Student: The target is a PAS domain-containing protein from Priestia filamentosa, possibly just one domain of it. The binder is a nanobody, numbered straight along its chain rather than by an antibody scheme.
Target sequence: MLHKGEEIISVNARFLKMLQFEHEKEIVGRNITEFIDKSQRQHIKNRIDQFMKLEDEGSFFIDEVKVKTNQNHQLSVQATSIVIIINGENYIQTITQDVTENHRAKETLQ
Starting binder sequence: QVQLVESGGGLVQAEGSLRLSCLVSGDISSTYEMGWYRQAPGKQREFVARIGSNGRTNYADSVRGRFTISKDNSKKTLYLQMGSLQPEDTAVYYCRLLSDGLYWGQGTQVTVSS

This is the structural model for those sequences.
Amino acid sequence: MLHKGEEIISVNARFLKMLQFEHEKEIVGRNITEFIDKSQRQHIKNRIDQFMKLEDEGSFFIDEVKVKTNQNHQLSVQATSIVIIINGENYIQTITQDVTENHRAKETLQ
Amino acid sequence: QVQLVESGGGLVQAEGSLRLSCLVSGDISSTYEMGWYRQAPGKQREFVARIGSNGRTNYADSVRGRFTISKDNSKKTLYLQMGSLQPEDTAVYYCRLLSDGLYWGQGTQVTVSS
């Protein structure tokens, strides 16, 4: 997923399938926080704001976030976000991995 | 309050080695990125190496294969092992922490003589 600030610019087929959407038109242009659990929205907004201010390309951060699919299923997602600078403008590339099963296993052991 | 303190800089001959350390004090998030940056006289500060909380690393092309970034979570310490040092590696080296905020150390001087 590519985004500028909180606005989704482009997505790939894997991201669409994970969130249970059929077409990128359903997601492109929307605010990324719409899919994020309310408890984490301010944290993610703050992280995005930091990344939009960085001057060096390639800084990255790994977060675990709770998201809701188009069918209202909750997932735990590991998000790796990387700053990309194109013509002097910051973009964020975010790679997502569904870790719901691993997260549930950790909660059971605790 | 988060603080970063670099050490291990000094004067070294070309082709020599140094190990820089960065001690982190204070409480930090479990998710973070740490890195080394350097600034030579008359130049802008440039990226050298970074490591994420999960151990993922990234290097500037100019130091790839010569420098190794690592961390010791129990000692809250970031390291930069610098090998095959050249005069162009002469700079002030800064530790950076990206977590809930952006923090910089004061820097440590590295001087490589020919």
The structures and the shifts in binding we discuss are all computed, taken from how a structure prediction model rates each variant's interface, and none is measured. First change: R96Q, in CDR3. Does it improve complementarity at the interface with the target?

Tutor: No, predicted binding worsens. In the starting design, Arg96 forms a salt bridge with the target's Asp56 and hydrogen-bonds to its Ser59. The mutant isn't placed confidently, so Gln96's own contacts can't be read. A likely reason is charge: Gln is polar but neutral, so it can't replace the salt bridge. The starting design remains the current lead.

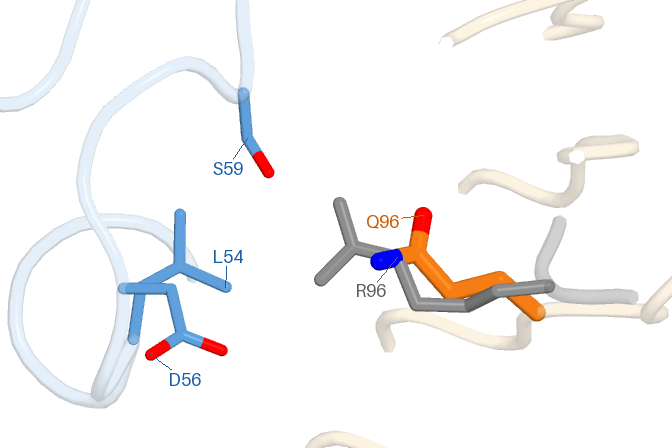
Close-up of R96Q, with the old side chain in gray, the new one in orange, and the target's Leu54, Asp56 and Ser59 in blue. These views use one predicted model apiece and draw its polar contacts as dashes; the text counts only contacts that most of the models share.

Student: If we introduced T31M in CDR1, should we expect the binder to improve?

Tutor: No, expect a decline, according to the prediction. Thr31 lies against the target's Phe61. Met is greasy enough for an aromatic neighbour, but it is also longer, and perhaps the extra length doesn't fit there. That is tentative, because the model gives no reliable position for Met31. The lead is unchanged.

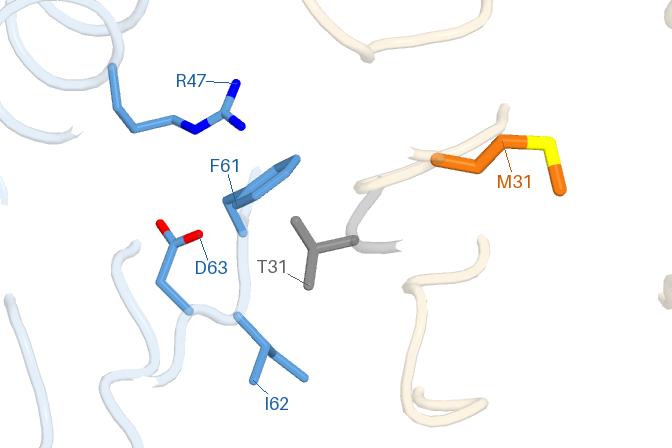
Close-up of T31M, laid onto the earlier design's pose, with the target's Arg47, Phe61, Ile62 and Asp63.

Student: Now three changes together: Y32I + R56V + S99Y. Real talk, is that bad news for binding?

Tutor: Yes, predicted binding suffers. Tyr32 in CDR1 only grazes the target's Phe61, while Arg56 in CDR2 rests on Phe60. Ser99 in CDR3 uses its backbone to hydrogen-bond with the target's Arg47 and Gln50. The mutant's pose is too uncertain to show which of these contacts survive. Bulky Tyr99 might disturb the loop, but nothing here separates the three changes. We stay with the starting design.

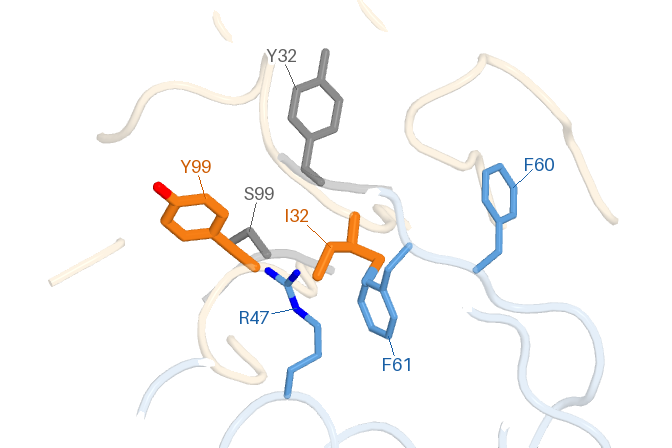
Close-up of S99Y and Y32I, with the target's Arg47, Phe60 and Phe61.

Student: Does Y32L + R56K + G101I improve complementarity at the interface with the target?

Tutor: No, predicted binding worsens. Tyr32 and Arg56 start with the contacts I just described, and Gly101 in CDR3 has only a slight touch on the target's Gln50. R56K keeps the positive charge, so charge loss at 56 can't be the explanation. Ile101 adds bulk where there was no side chain, which may be a problem, but the trio can't be untangled and its pose is unclear. The lead holds.

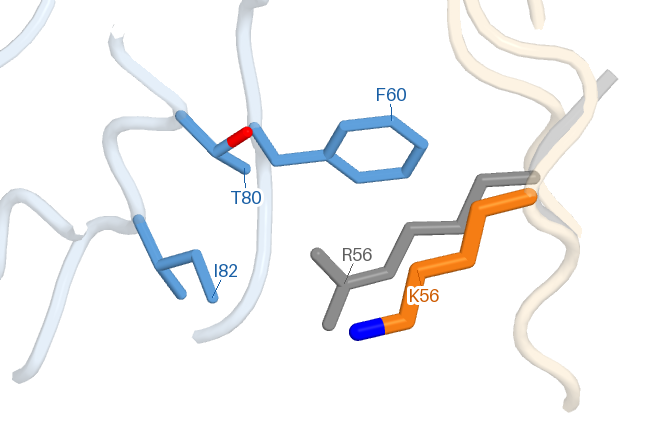
Close-up of R56K, laid onto the earlier design's pose, with the target's Phe60, Thr80 and Ile82.

Student: If we introduced R56I + G101T + L102E, should we expect the binder to improve?

Tutor: No, a decline is predicted. Leu102, at the end of CDR3, lightly touches the target's Gln50 and Leu54. Glu102 puts a negative charge beside greasy Leu54, a poor chemical match and a plausible contributor. The other two changes swap Arg56 for a greasy side chain against Phe60 and give position 101 a side chain. No contacts can be read with confidence, so the blame stays shared. The starting design still leads.

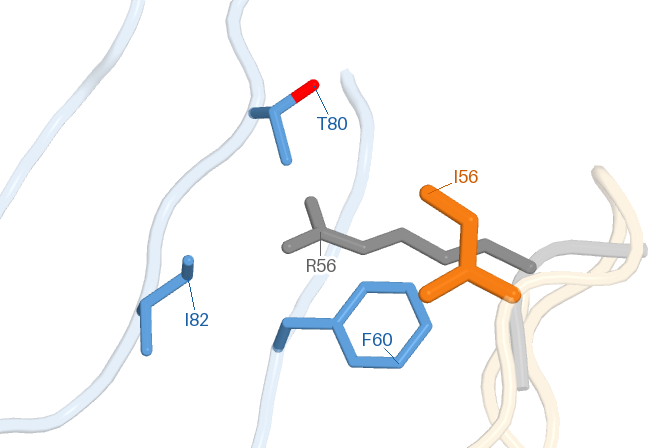
Close-up of R56I, with the target's Phe60, Thr80 and Ile82.

Student: What about T31G + E33N + L98G? Real talk, is it bad news for binding?

Tutor: Yes, predicted binding suffers. All three residues begin with real contacts. Thr31 meets the target's Phe61, and Leu98 in CDR3 covers Gln50. Glu33 in CDR1 sits against Ser59, and its side chain hydrogen-bonds to the backbone of Phe60. Two of the changes cut the side chain back to nothing, so lost contact surface is a reasonable guess. Still, the mutant has no dependable pose, and no single change can be blamed. The lead stays put.

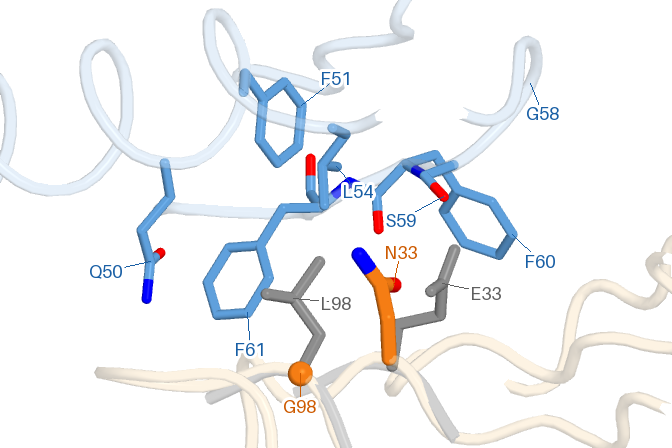
Close-up of E33N and L98G, laid onto the earlier design's pose, with the target's Gln50, Phe51, Leu54, Gly58, Ser59, Phe60 and Phe61.

Student: Does G52L, in CDR2, improve complementarity at the interface with the target?

Tutor: No, predicted binding worsens. Gly52 just brushes the target's Phe60. Leu would seem a natural partner for Phe, yet the model can't settle the mutant into a trustworthy pose. My inference is size: a bulky side chain may not fit where glycine had none. The starting design remains the lead.

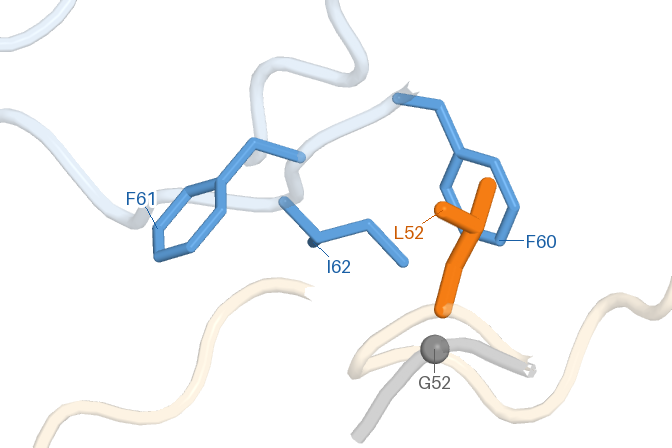
Close-up of G52L, laid onto the earlier design's pose, with the target's Phe60, Phe61 and Ile62.

Student: If we introduced G55D + R56I + L102I, should we expect the binder to improve?

Tutor: Yes, a large improvement is predicted. Ile56 still sits against the target's Phe60, and Ile102 now makes firm contact with Gln50 and Leu54. Asp55 has no steady target contact, as Gly55 had none. Elsewhere, Tyr32 gains a hydrogen bond to Gln50 and contact with Arg47 and Phe51. There are costs: Arg50 in CDR2 loses its salt bridge with Asp56 and its hydrogen bond to the backbone of Glu57, and Glu33 loses its hydrogen bond to the backbone of Phe60. Greasy side chains meeting greasy target residues may explain the gain, but the three changes aren't separated. All three carry forward in the new lead.

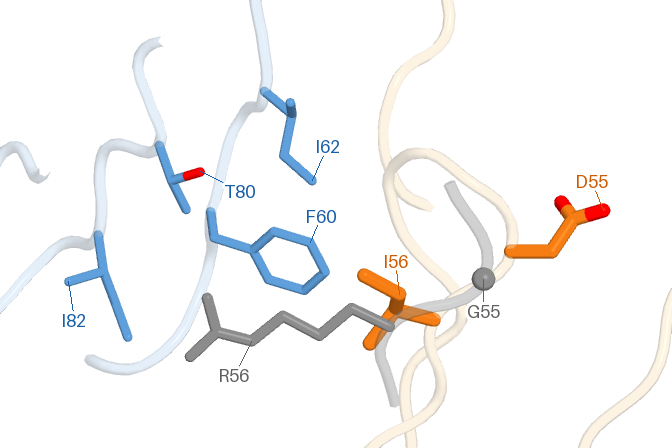
Close-up of R56I and G55D, with the target's Phe60, Ile62, Thr80 and Ile82.

Student: On that new lead, take Y32W. Real talk, is it bad news for binding?

Tutor: Yes, predicted binding suffers, and badly. In this lead, Tyr32 touches the target's Arg47, Gln50, Phe51 and Phe61, and hydrogen-bonds to Gln50. Trp is also aromatic, so aromaticity alone isn't enough. Its larger size, or the loss of Tyr's hydroxyl, may be what hurts. The mutant's pose is too doubtful to say which. The lead keeps Tyr32.

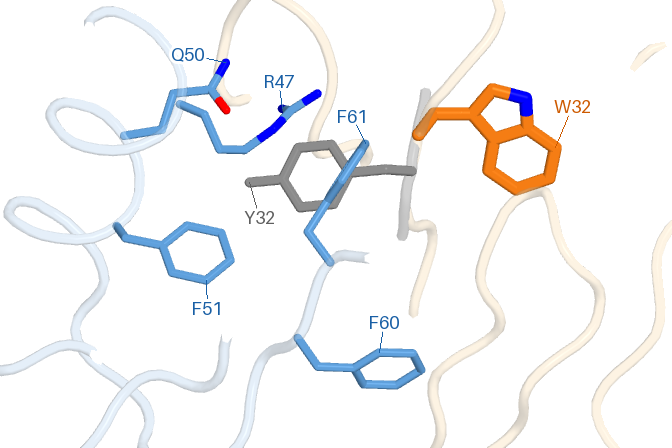
Close-up of Y32W, with the target's Arg47, Gln50, Phe51, Phe60 and Phe61.

Student: Does G101T on its own improve complementarity at the interface with the target?

Tutor: No, predicted binding worsens by a wide margin. Gly101 makes only slight contact with the target's Gln50, so lost contact doesn't account for the drop. Perhaps this part of CDR3 has no room for even a modest side chain. With no confident pose for Thr101, that remains an inference. Gly101 stays in the lead.

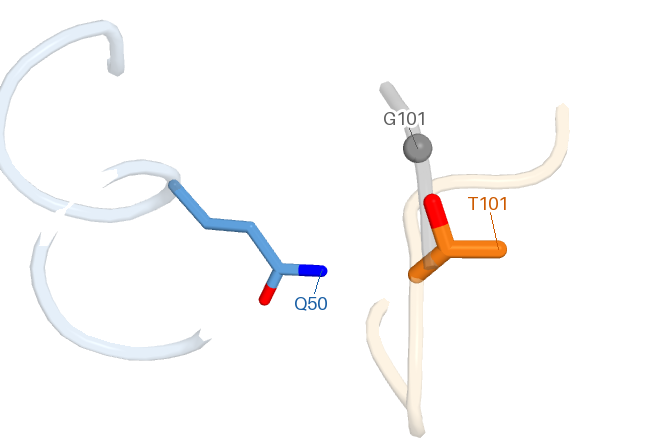
Close-up of G101T, with the target's Gln50.

Student: If we introduced N54R in CDR2, should we expect the binder to improve?

Tutor: Yes, improvement is predicted. In the current lead, Asn54 hardly reaches the target's Ile62, whereas Arg54 lies firmly against it. Arg's longer side chain probably supplies the extra reach. The gain comes even though Tyr32 loses its contact with Arg47, and Ser99 its backbone hydrogen bond to that same residue. N54R joins G55D + R56I + L102I in the new lead.

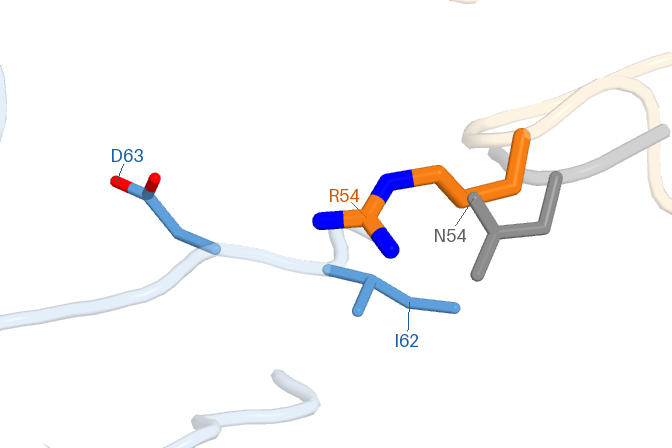
Close-up of N54R, with the target's Ile62 and Asp63.

Student: Next is R50I + R54N + G101L, which puts Asn back at 54. Real talk, is it bad news for binding?

Tutor: Yes, predicted binding suffers heavily. Arg50's side chain hydrogen-bonds to the backbone of the target's Gly58 and also touches Phe60. Ile can't make that hydrogen bond, which is a likely part of the loss. But R54N also undoes a change that helped, and G101L fills another glycine position. The pose is unreliable, so the shares can't be divided. The lead is unchanged.

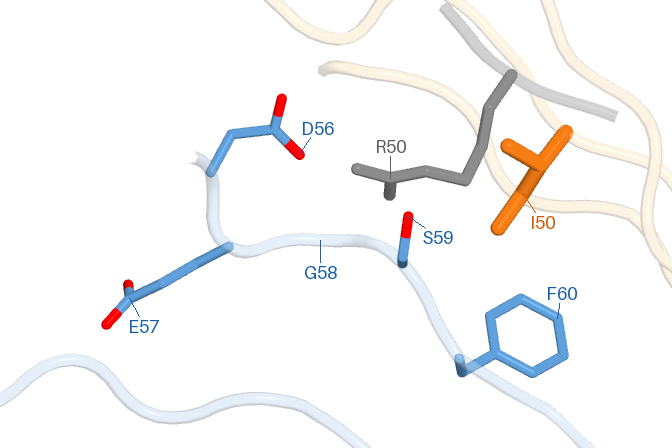
Close-up of R50I, with the target's Asp56, Glu57, Gly58, Ser59 and Phe60.

Student: Does G52A + R54I + N58Y, all in CDR2, improve complementarity at the interface with the target?

Tutor: No, predicted binding worsens sharply, although this mutant does have a readable pose. Ala52, Ile54 and Tyr58 all gather on the target's Phe60, and position 54 gives up Ile62. Meanwhile, Arg50 loses its hydrogen bond to the backbone of Gly58 and its contact with Phe60, and Ser53 leaves Phe60 too. Crowding around Phe60 may push out better contacts. The trio's effects can't be separated, and the lead stands.

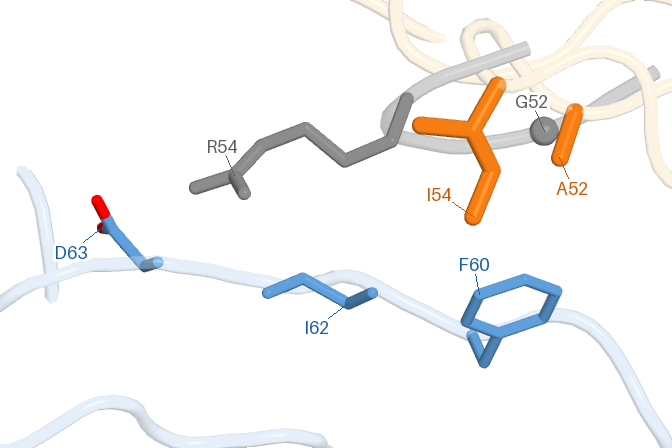
Close-up of R54I and G52A, with the target's Phe60, Ile62 and Asp63.

Student: If we introduced N58W alone, should we expect the binder to improve?

Tutor: No, a decline is predicted. Asn58 only skims the target's Gly58 and Phe60, and Trp58 ends up with no steady contact at all. Tyr32 regains contact with Arg47, but that doesn't rescue the mutant. Trp may simply be too large to settle here. The lead keeps Asn58.

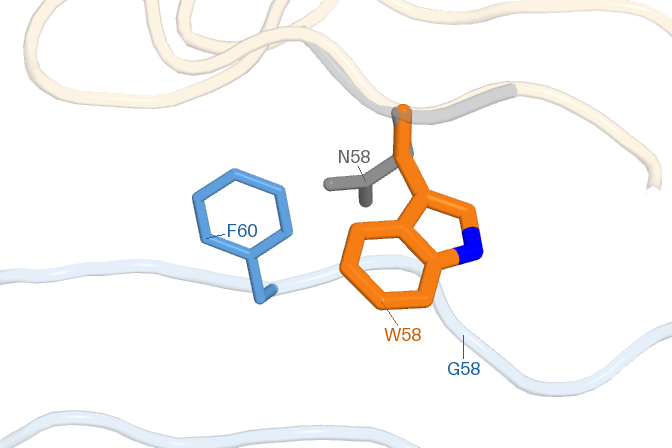
Close-up of N58W, with the target's Gly58 and Phe60.

Student: Y32K + S53T + R54L. Real talk, is it bad news for binding?

Tutor: Yes, predicted binding suffers badly. Lys32 comes close to the target's Arg47, which has the same charge, and loses Phe51. Thr53 keeps Phe60 and Ile62 but drops Phe61 and the hydrogen bond Ser53's side chain made to the backbone of Ile62. Leu54 still touches Ile62. Arg50 again loses Gly58 and Phe60. A new salt bridge from the binder's Arg45 to the target's Glu55, and contact between Leu98 and Phe61, don't make up for this. Charge repulsion at 32 is a fair suspect, though not an isolated one. The lead holds.

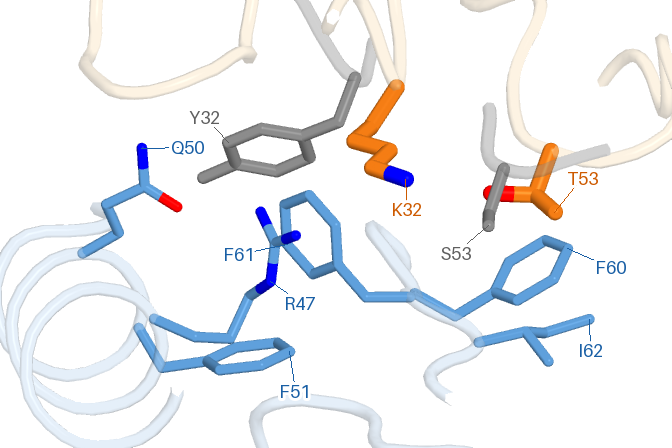
Close-up of S53T and Y32K, with the target's Arg47, Gln50, Phe51, Phe60, Phe61 and Ile62.

Student: Does Y32W + G52Y + R54T improve complementarity at the interface with the target?

Tutor: No, predicted binding worsens by a large margin. Tyr32 rests on the target's Phe51 and Phe61 in this lead, and Arg54 on Ile62. Thr54 is too short to match Arg's reach, and Tyr52 adds bulk at a glycine. Y32W was already harmful alone on the previous lead, so it may contribute here, but without a clear pose the rest is unresolved. The lead remains.

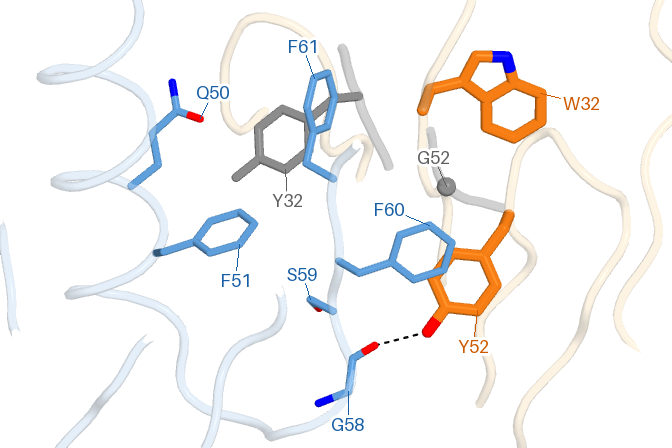
Close-up of Y32W and G52Y, with the target's Gln50, Phe51, Gly58, Ser59, Phe60 and Phe61.

Student: If we introduced R54K, should we expect the binder to improve?

Tutor: No, expect no meaningful change in predicted binding. Lys54 keeps Arg54's contact with the target's Ile62. Both side chains are long and positively charged, which probably explains why they are interchangeable. The lead keeps Arg54.

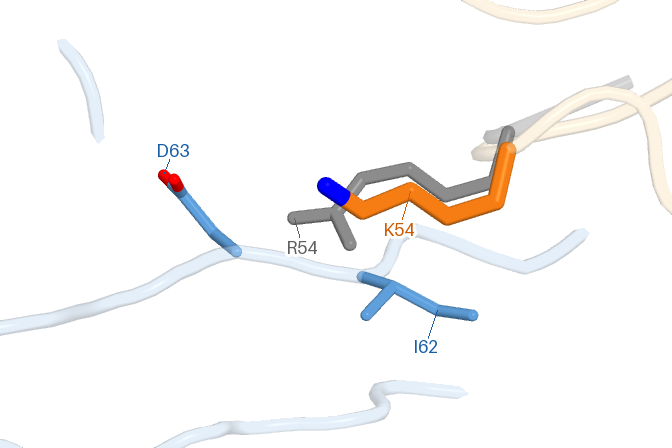
Close-up of R54K, with the target's Ile62 and Asp63.

Student: So which design comes out best overall?

Tutor: The one carrying N54R + G55D + R56I + L102I. It is predicted to bind far better than the starting design, with moderate confidence in its modelled interface.
Final binder sequence: QVQLVESGGGLVQAEGSLRLSCLVSGDISSTYEMGWYRQAPGKQREFVARIGSRDITNYADSVRGRFTISKDNSKKTLYLQMGSLQPEDTAVYYCRLLSDGIYWGQGTQVTVSS

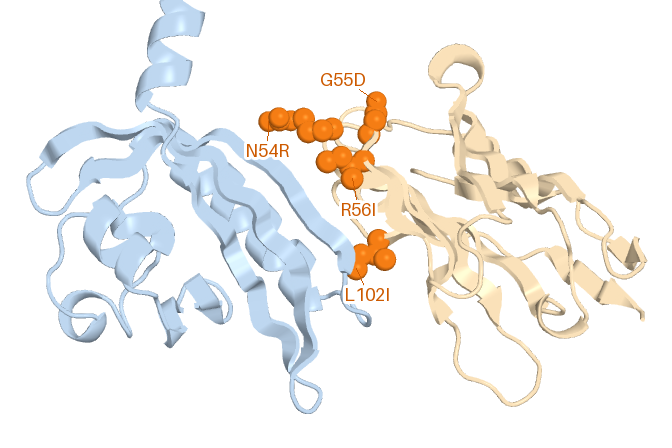
The whole final complex, with the target in pale blue, the binder in pale orange, and the side chains that differ from the start as orange spheres.

Student: What does this target want from a binder?

Tutor: The predictions favor a mix of charged and greasy contacts. Keep a positive charge at 96 for the target's Asp56, since neutral Gln does worse alone. Keep Tyr at 32, near Phe51 and Phe61: Trp fails alone, and Ile, Leu and Lys fail in combinations. At 54, use a long, positively charged side chain over Ile62. Arg beats Asn, and Lys matches Arg.

Ile at 56 and 102 suits Phe60 and Leu54, but only as part of a trio with Asp55. R56I also appears in a losing combination, so it isn't sufficient by itself. Arg50, with its hydrogen bond to the backbone of Gly58, looks worth keeping, as do Glu33, Ser53 and Leu98, though these were changed only alongside other residues.

Avoid adding side chains at Gly52 and Gly101: Leu at 52 and Thr at 101 each do worse alone. Avoid Met at 31 and Trp at 58 as well. The broader lesson is that a greasy or aromatic residue near a greasy patch helps only where it fits.